# Nanobody variants against the strands of NudI

A tryptophan offered its broad indole ring from a strand of the target, the nucleoside triphosphatase NudI from Methanobrevibacter. All structures and binding effects described here were computed, not measured.

Target sequence: MNDKWGLTVRGICEIDGEILLLKIRSKSKHDSHKWEIPGGKVKKGEFFDEALRREYLEETGLEIFIENLFDAIQRDYTACKSGEEVKSIQLIMKVNAKSKNVKISAEHEDYKWFSKEEINELYNQDLLSDASKIVFKK

Starting nanobody: QLQLVESGGGLVQAGGSLRLSCTASGSTLLMGWFRQGPGKEREFVASIIILFGIIYYADSVKGRFTISRDNAKNTLYLQMNSLKSEDTAVYYCAALRSSTRRGTRFHWGKGTRVTVSS

A model of the two together, with the target as the first chain:
């Protein structure tokens, strides 16, 4: 039996020393109302850079330029419907945008441009999603 | 514990070529190259997501550098052509281990020095 593998891509966008995070609406029991780095799953037949630009536009209204790979993590999860374990690679990219004017989608309840000190506070208060905690771990 | 051993660094004149190697001690999901130049932060160069067969390059090296992998030797290569002085850096191999289950991050090699003289 072949393992199920997923690919997720997320983009750290920093403007004027602040990083964009989105606040998750009540969709998962572990990450509800927590802050996450924008991004999403790569669709079948899609390159990860296309996926990241698509997700950023959908989630934030921003057109981004992808600079480089910043980090990569493995974060497996249990699929809610099937109960199957899904192995997942998450690519963490560094991205740029020309504007801080965000228009969030229905998947998120808020957005904010956080200073790095504020992100450290979110980390310490356990207000980051599980994936974002790994990325911002001191 | 995954171990990564880089080789192939050295001194080369501008316009020249060099080939870097990185051998991993075990299975990897993703391998890549990063570099850190004098007084600069470490930056991404190129990667291959082995499971999906996806290759990605930093814009600064597209068309000049080629990443490839020897499956039998578990070895990642970086062919660097048309080298410029700004390519001078310590080049690090990085890999995401295939057997890790949660919360894991890149493993890093010790690096190999590339110096491009004008």
């Amino acid at each position: 039996m072949n393992d199920k593998w997923g690919l997720t891509v997320r983009g750290i966008c920093e403007i004027d020393g602040e990083i964009l995070l989105l606040k998750i609406r009540s969709k998962s029991k572990h990450d509800s109302h927590k802050w996450e780095i924008p991004g999403g799953k790569v669709k079948k037949g899609e390159f990860f850079d296309e996926a990241l630009r698509r997700e950023y536009l959908e989630e934030t209204g921003l057109e981004i330029f992808i600079e480089n790979l910043f980090d990569a993590i493995q974060r497996d999860y249990t699929a809610c419907k099937s109960g199957e374990e899904v192995k997942s690679i998450q690519l963490i990219m560094k991205v740029n945008a020309k504007s801080k004017n965000v228009k969030i989608s229905a998947e998120h309840e808020d957005y904010k441009w956080f200073s790095k000190e504020e992100i450290n506070e979110l980390y310490n208060q356990d207000l980051l999603s599980d994936a974002s905690k790994i990325v911002f771990k001191k | 514990q995954l171990q990564l051993v880089e080789s192939g660094g050295g001194l080369v004149q501008a316009g020249g070529s060099l080939r870097l190697s990185c051998t991993a001690s075990g299975s990897t999901l993703l391998m890549g190259w990063f570099r850190q130049g004098p007084g600069k932060e470490r930056e991404f160069v190129a990667s291959i997501i082995i499971l999906f067969g996806i290759i990605y390059y930093a814009d600064s090296v597209k068309g000049r550098f080629t990443i490839s992998r020897d499956n039998a030797k578990n070895t990642l290569y970086l062919q660097m052509n048309s080298l410029k002085s700004e390519d001078t850096a310590v080049y690090y191999c990085a890999a995401l281990r295939s057997s890790t289950r949660r919360g894991t991050r890149f493993h890093w090699g010790k690096g190999t020095r590339v110096t491009v003289s004008s």

Numbering ran sequentially along each chain, without an antibody scheme. At the start, binder Leu29 in CDR1 and Leu51 and Phe52 in CDR2 surrounded that tryptophan, Trp5, while CDR3 lay along target residues 69 to 74. Below, changed residues are always the binder's, and the residues they touched are the target's. Each step began from the best design so far and was compared with it.

## Around the tryptophan and neighbouring strands

The first step changed Leu29 to Val and Thr100 to Tyr. The leucine rested on target Trp5 and Ile89, while the threonine, in CDR3, had no steady partner. The pair likely made the binder neither tighter nor looser, and was not kept. Val29 held both contacts and Tyr100 only grazed Asp76 and Lys87, apparently burying little of its ring.

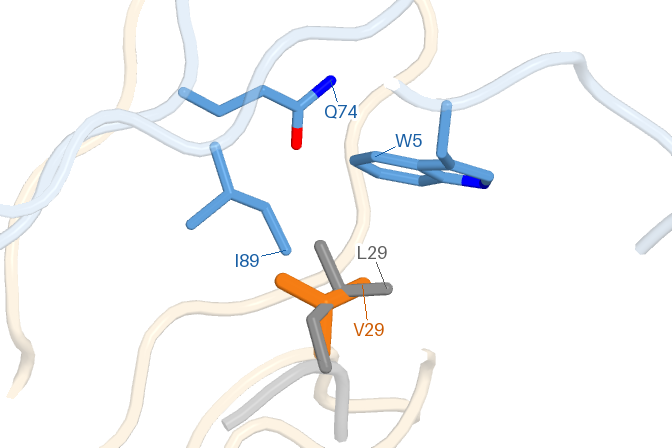
Leu29 to Val, with the old side chain gray, the new one orange and target Trp5, Gln74 and Ile89 blue. These views use one predicted model apiece and draw its polar contacts as dashes; only those that persist from model to model count as bonds in the text.

Next came Phe106 to Glu, late in CDR3, where the ring lay against target Leu69, Asp71 and Ala72. This tended to worsen predicted binding and was dropped. No reliable pose emerged, but a carboxylate would plausibly lose nonpolar packing and repel Asp71.

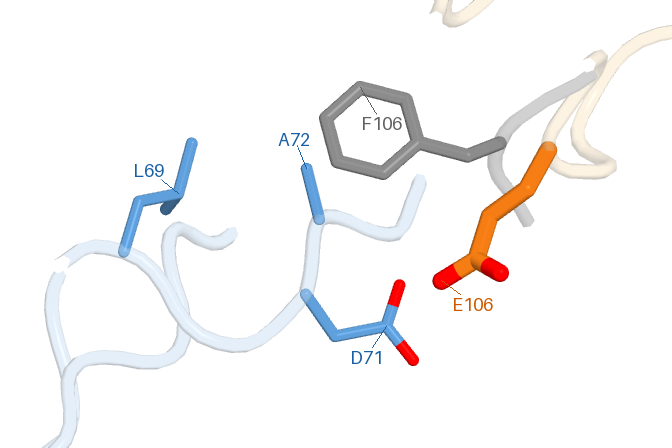
Phe106 to Glu, laid onto the earlier pose, with target Leu69, Asp71 and Ala72.

Ile54 to Phe in CDR2 and Ser98 to Ala in CDR3 replaced residues that brushed target Leu7 and Gln74, respectively. The variant was predicted to bind less strongly and was set aside. It could not be placed with confidence, so contacts implicated neither change.

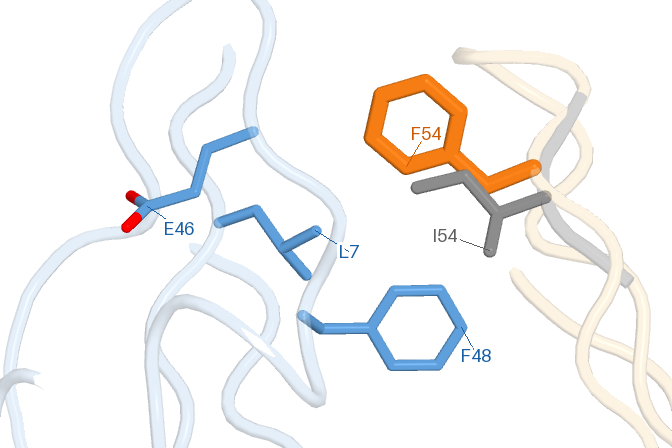
Ile54 to Phe, with target Leu7, Glu46 and Phe48.

## CDR3 beside target Gln74

Arg97 to Ser removed a charged side chain that scarcely reached target Gln74. My read of the prediction was probably no real difference, and arginine stayed. Serine made equally faint contact, suggesting that this side chain contributed little.

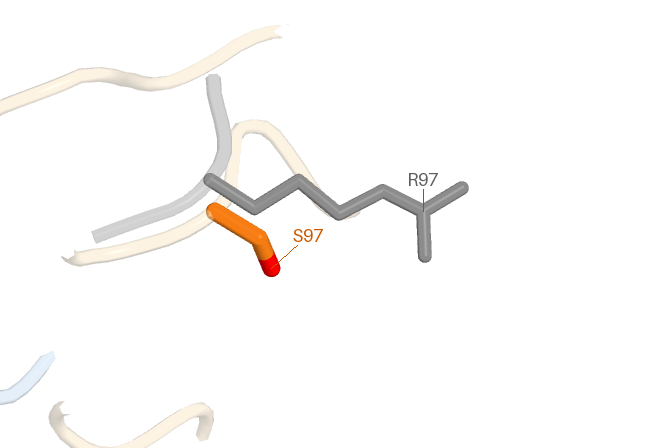
Arg97 to Ser, with no target residue close enough to draw.

Arg102 to Gly removed another arginine that only skimmed target Gln74. When it was introduced, computed binding improved, giving a new best design so far. Gly102 lightly touched Gln74 and Asp76; binder Arg105 gained packing on Ile73, and binder Ile49 left Leu7. The loop may have settled differently, but the contacts offered no clear explanation.

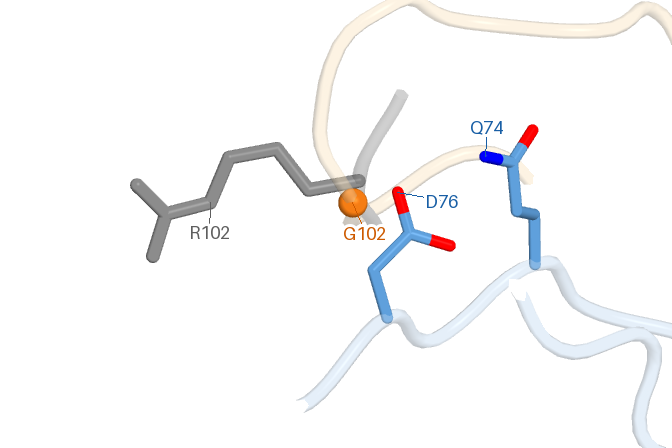
Arg102 to Gly, with target Gln74 and Asp76.

Tried Ser98 to Tyr with Thr104 to Ser, where the serine grazed target Gln74 and the threonine shared a backbone hydrogen bond with it. Binding rose, per model, and both changes were carried forward. Tyr98 lay against Trp5, Gln74 and Lys87 and hydrogen-bonded to the lysine. Ser104 kept the backbone bond and added another hydrogen bond to Gln74, although binder Gly103 lost its own. Either the ring's reach or the added polar bond could have helped.

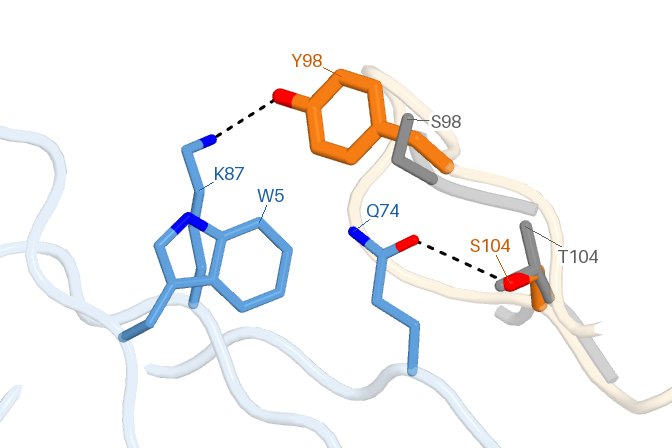
Thr104 to Ser and Ser98 to Tyr, with target Trp5, Gln74 and Lys87.

## Where CDR1 and CDR3 met the sheet

Leu29 to Val was then paired with Ser99 to Ala. The leucine touched target Trp5, Gln74 and Ile89, and the serine's backbone bonded to Gln74. The pair was predicted to make a looser binder and was dropped. Ala99 kept its bond, but Val29 no longer reached Gln74. Binder Tyr98 and Ser104 also lost contacts there, so the network around that glutamine may have loosened.

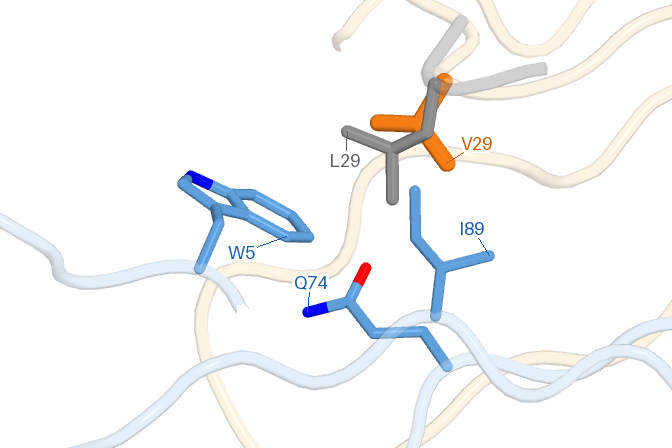
Leu29 to Val, with target Trp5, Gln74 and Ile89.

Leu29 to Gln came with Leu96 to Tyr. The first leucine sat on target Trp5, Gln74 and Ile89, the second on Ala72, Ile73 and Gln74. Together the changes greatly worsened modelled binding, and neither was kept. There was no dependable pose; added polarity or bulk may have disrupted these largely nonpolar contacts.

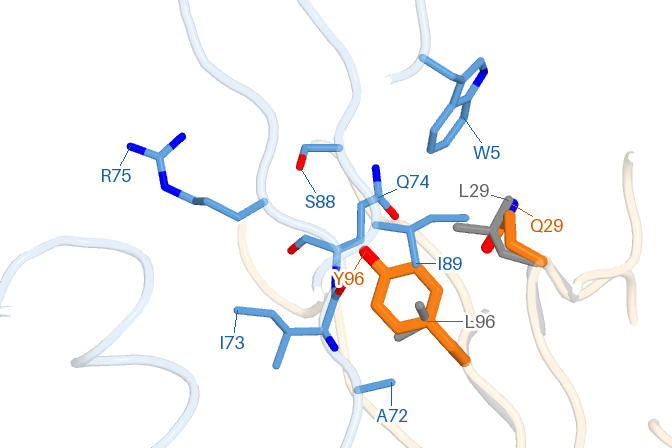
Leu96 to Tyr and Leu29 to Gln, laid onto the earlier pose, with target Trp5, Ala72, Ile73, Gln74, Arg75, Ser88 and Ile89.

Leu96 to Trp and Ser99 to Gln replaced the leucine over target residues 72 to 74 and the serine bonded to Gln74. This variant was expected to bind far less strongly and was discarded. Its pose was also uncertain. Both variants with a ring at 96 had fared badly, suggesting limited room, though neither isolated that change.

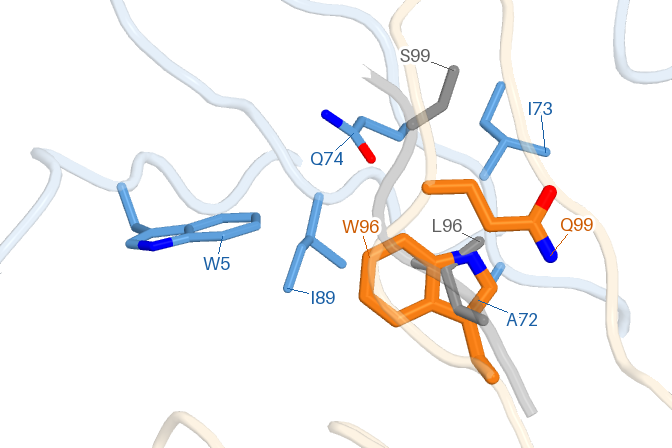
Leu96 to Trp and Ser99 to Gln, with target Trp5, Ala72, Ile73, Gln74 and Ile89.

## The flanks, from target Trp5 to Ile134

Gly102 to His added a ring where the binder's backbone bonded to that of target Asp76. I read the prediction as probably no real difference, and glycine stayed. His102 lost that bond and merely brushed Arg75 and Ile134, so the bond seemed dispensable.

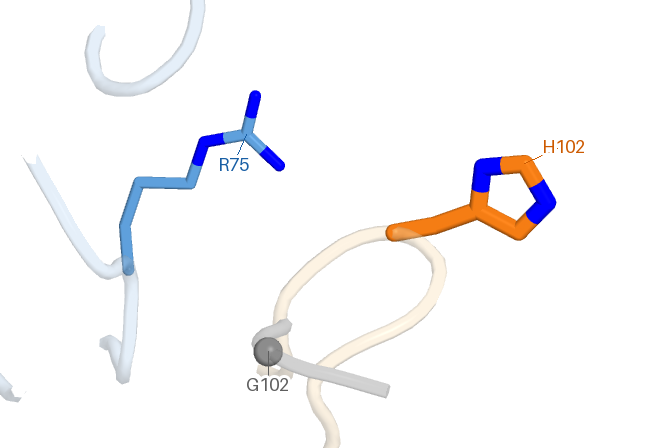
Gly102 to His, with the old binder laid onto the new pose, beside target Arg75.

Phe52 to Tyr added a hydroxyl to the CDR2 ring covering target Trp5 and Leu7. With it introduced, predicted binding declined, so phenylalanine remained. Tyr52 kept Leu7 but lost Trp5, and binder Tyr98 and Ser104 lost contacts with Gln74. The hydroxyl probably suited this nonpolar patch poorly and shifted the ring.

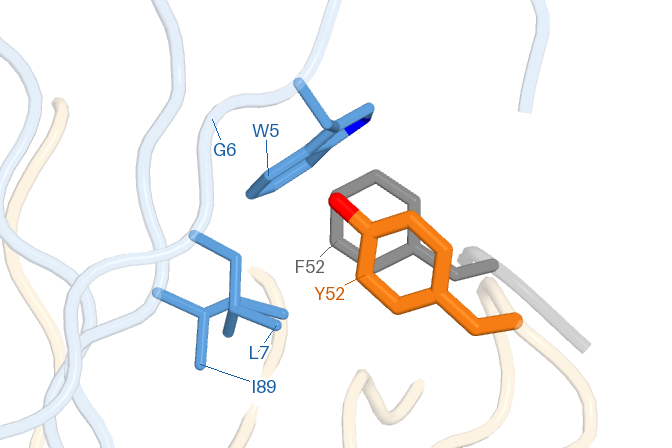
Phe52 to Tyr, with target Trp5, Gly6, Leu7 and Ile89.

Tried Gly103 to Tyr with Phe106 to Leu. The glycine hardly touched target Gln74 and Ile134; the phenylalanine covered Asp71 and Ala72, with a backbone bond to the latter. Binding rose sharply, per model, making this the best design so far. Tyr103 leaned on Ile134 in a target helix, while Leu106 kept the packing without the bond. Covering that isoleucine was a plausible benefit, but the changes were not tested apart.

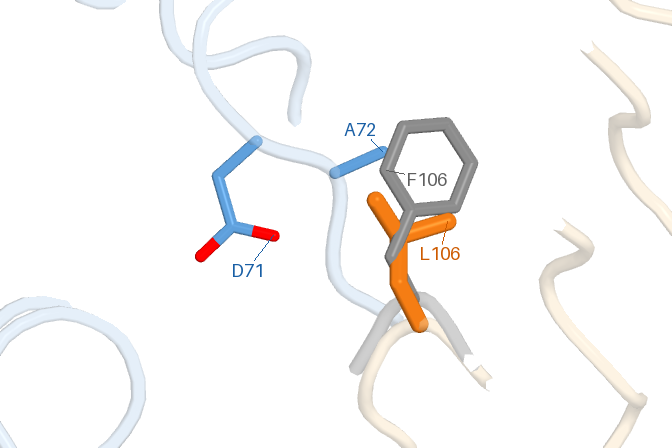
Phe106 to Leu, with target Asp71 and Ala72.

## Charged residues along the site

Leu29 to Val accompanied Tyr98 to Asp. Both old residues touched target Trp5 and Gln74, with the leucine also on Ile89 and the tyrosine on Lys87. The pair likely left the binder neither tighter nor looser, and was not adopted. Both positions lost Gln74, but Asp98 stayed on Trp5 and formed a salt bridge with Lys87, which may have compensated.

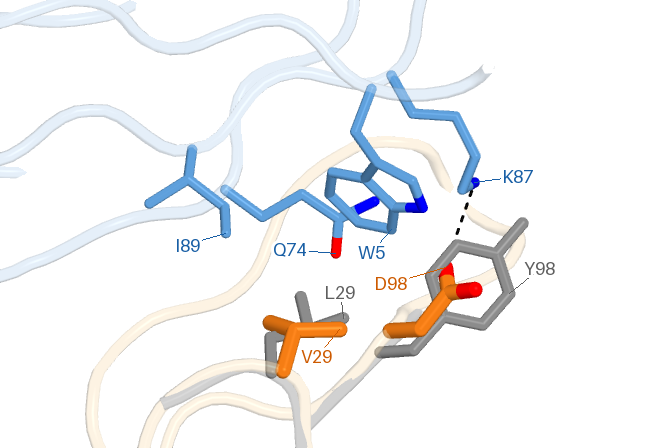
Tyr98 to Asp and Leu29 to Val, with target Trp5, Gln74, Lys87 and Ile89.

Next were Ile49 to Val, over target Leu91, and Gly102 to Arg, at the backbone bond to Asp76. These tended to leave computed binding alone and were not kept. Val49 still reached Leu91. Arg102 held the bond, lay against Asp76 and formed a salt bridge with Glu85. Glycine's earlier advantage may therefore have depended on the surrounding sequence.

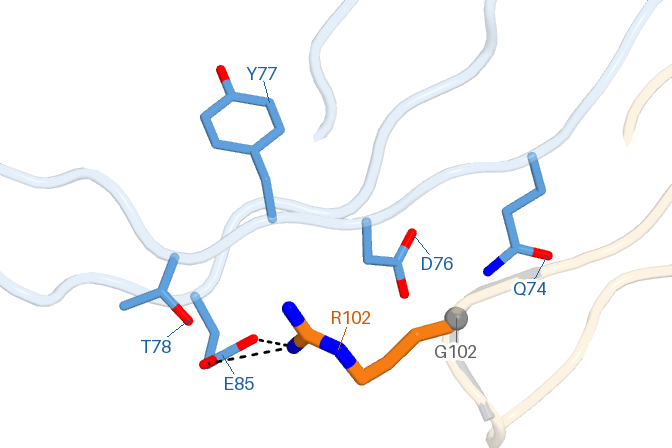
Gly102 to Arg, with target Gln74, Asp76, Tyr77, Thr78 and Glu85.

Leu106 to Lys put a positive charge where leucine covered target Asp71 and Ala72. The variant bound less strongly in the model, and leucine stayed. Lys106 formed a salt bridge with Asp71 but lost the packing. With both charges now disfavored here, nonpolar contact appeared to matter more than charge pairing.

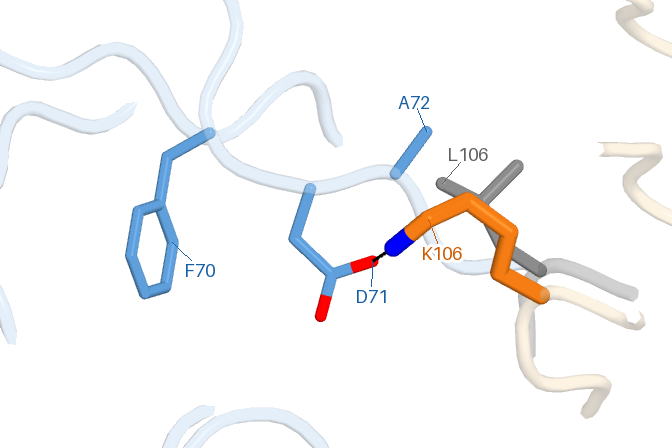
Leu106 to Lys, with target Phe70, Asp71 and Ala72.

## The nonpolar face under CDR1 and CDR2

Leu29 to Ala shortened the side chain on target Trp5, Gln74 and Ile89, while Gly102 to Pro stiffened the backbone bonded to Asp76. My read was probably a large loss in predicted affinity, and both were dropped. Pro102 kept the bond, whereas Ala29 only grazed Ile89. Lost packing at 29 seemed the likelier cause, though strain from proline could not be excluded.

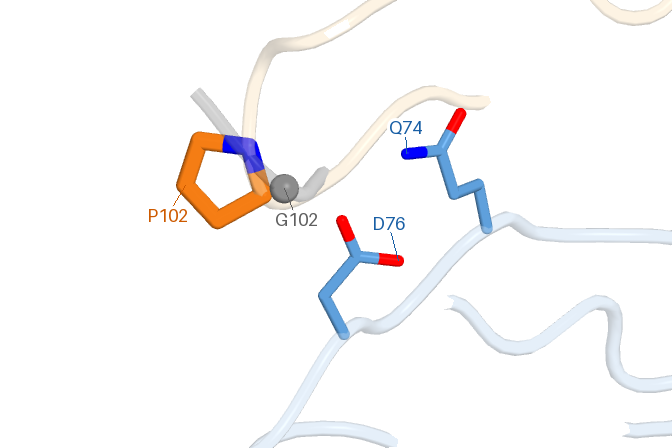
Gly102 to Pro, with target Gln74 and Asp76.

Leu51 to Met and Tyr56 to Phe altered a leucine on target Trp5 and Ile89 and a tyrosine on Phe48, Asn68 and Met93. When they were introduced, modelled binding held steady, and neither was retained. All those contacts persisted, suggesting that methionine could stand in for leucine and that the hydroxyl added little.

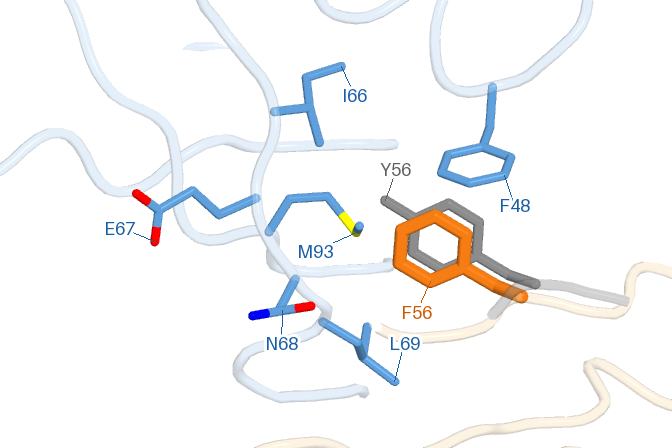
Tyr56 to Phe, with target Phe48, Ile66, Glu67, Asn68, Leu69 and Met93.

Tried Leu51 to Gln, over target Trp5 and Ile89, with Leu106 to Tyr, over Asp71 and Ala72. Binding dropped, per model, and both leucines stayed. The new residues kept the same partners, so the contacts did not explain the loss; burying polar groups may have carried a cost.

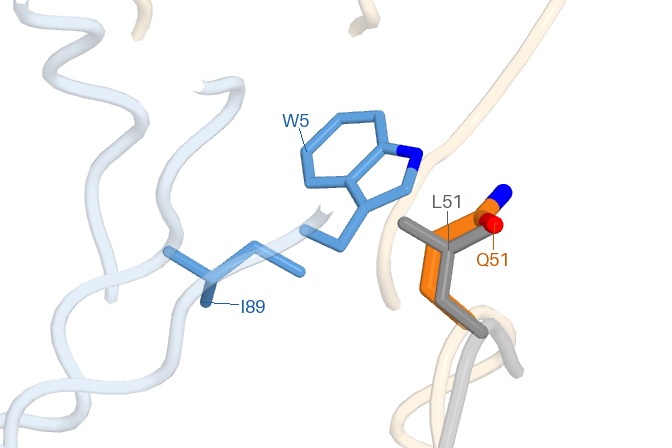
Leu51 to Gln, with target Trp5 and Ile89.

## The whole interface

The best design overall carried Ser98 to Tyr, Arg102 to Gly, Gly103 to Tyr, Thr104 to Ser and Phe106 to Leu, all in CDR3. It was predicted to bind far better than the start, with a confidently modelled interface.

Final nanobody: QLQLVESGGGLVQAGGSLRLSCTASGSTLLMGWFRQGPGKEREFVASIIILFGIIYYADSVKGRFTISRDNAKNTLYLQMNSLKSEDTAVYYCAALRYSTRGYSRLHWGKGTRVTVSS

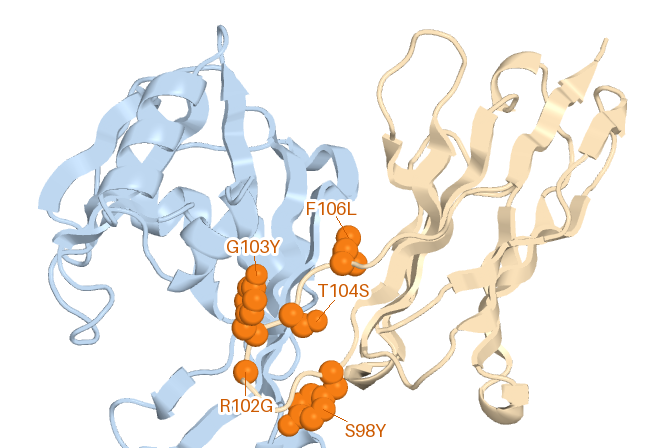
The final complex, target pale blue and binder pale orange, with side chains that differ from the start as orange spheres.

The predictions favored nonpolar cover around target Trp5 and Ile89: leucine at binder position 29, with valine only sometimes tolerated, leucine or methionine at 51, and phenylalanine at 52. Either tyrosine or phenylalanine served at 56, against target Phe48. In CDR3 they favored leucines at 96 and 106 over target residues 71 to 73, alongside backbone bonds to Gln74 and Asp76. Binder Tyr98 near the target's tryptophan and Lys87, Tyr103 on its helix and Ser104 at Gln74 each belonged to a favored pair, while 97 and 102 allowed more variety.

The predictions disfavored charge at binder position 106 and a hydroxyl on the ring at 52. On the weaker evidence of paired changes, they also argued against large rings at 96, alanine at 29, and glutamine at 29 or 51.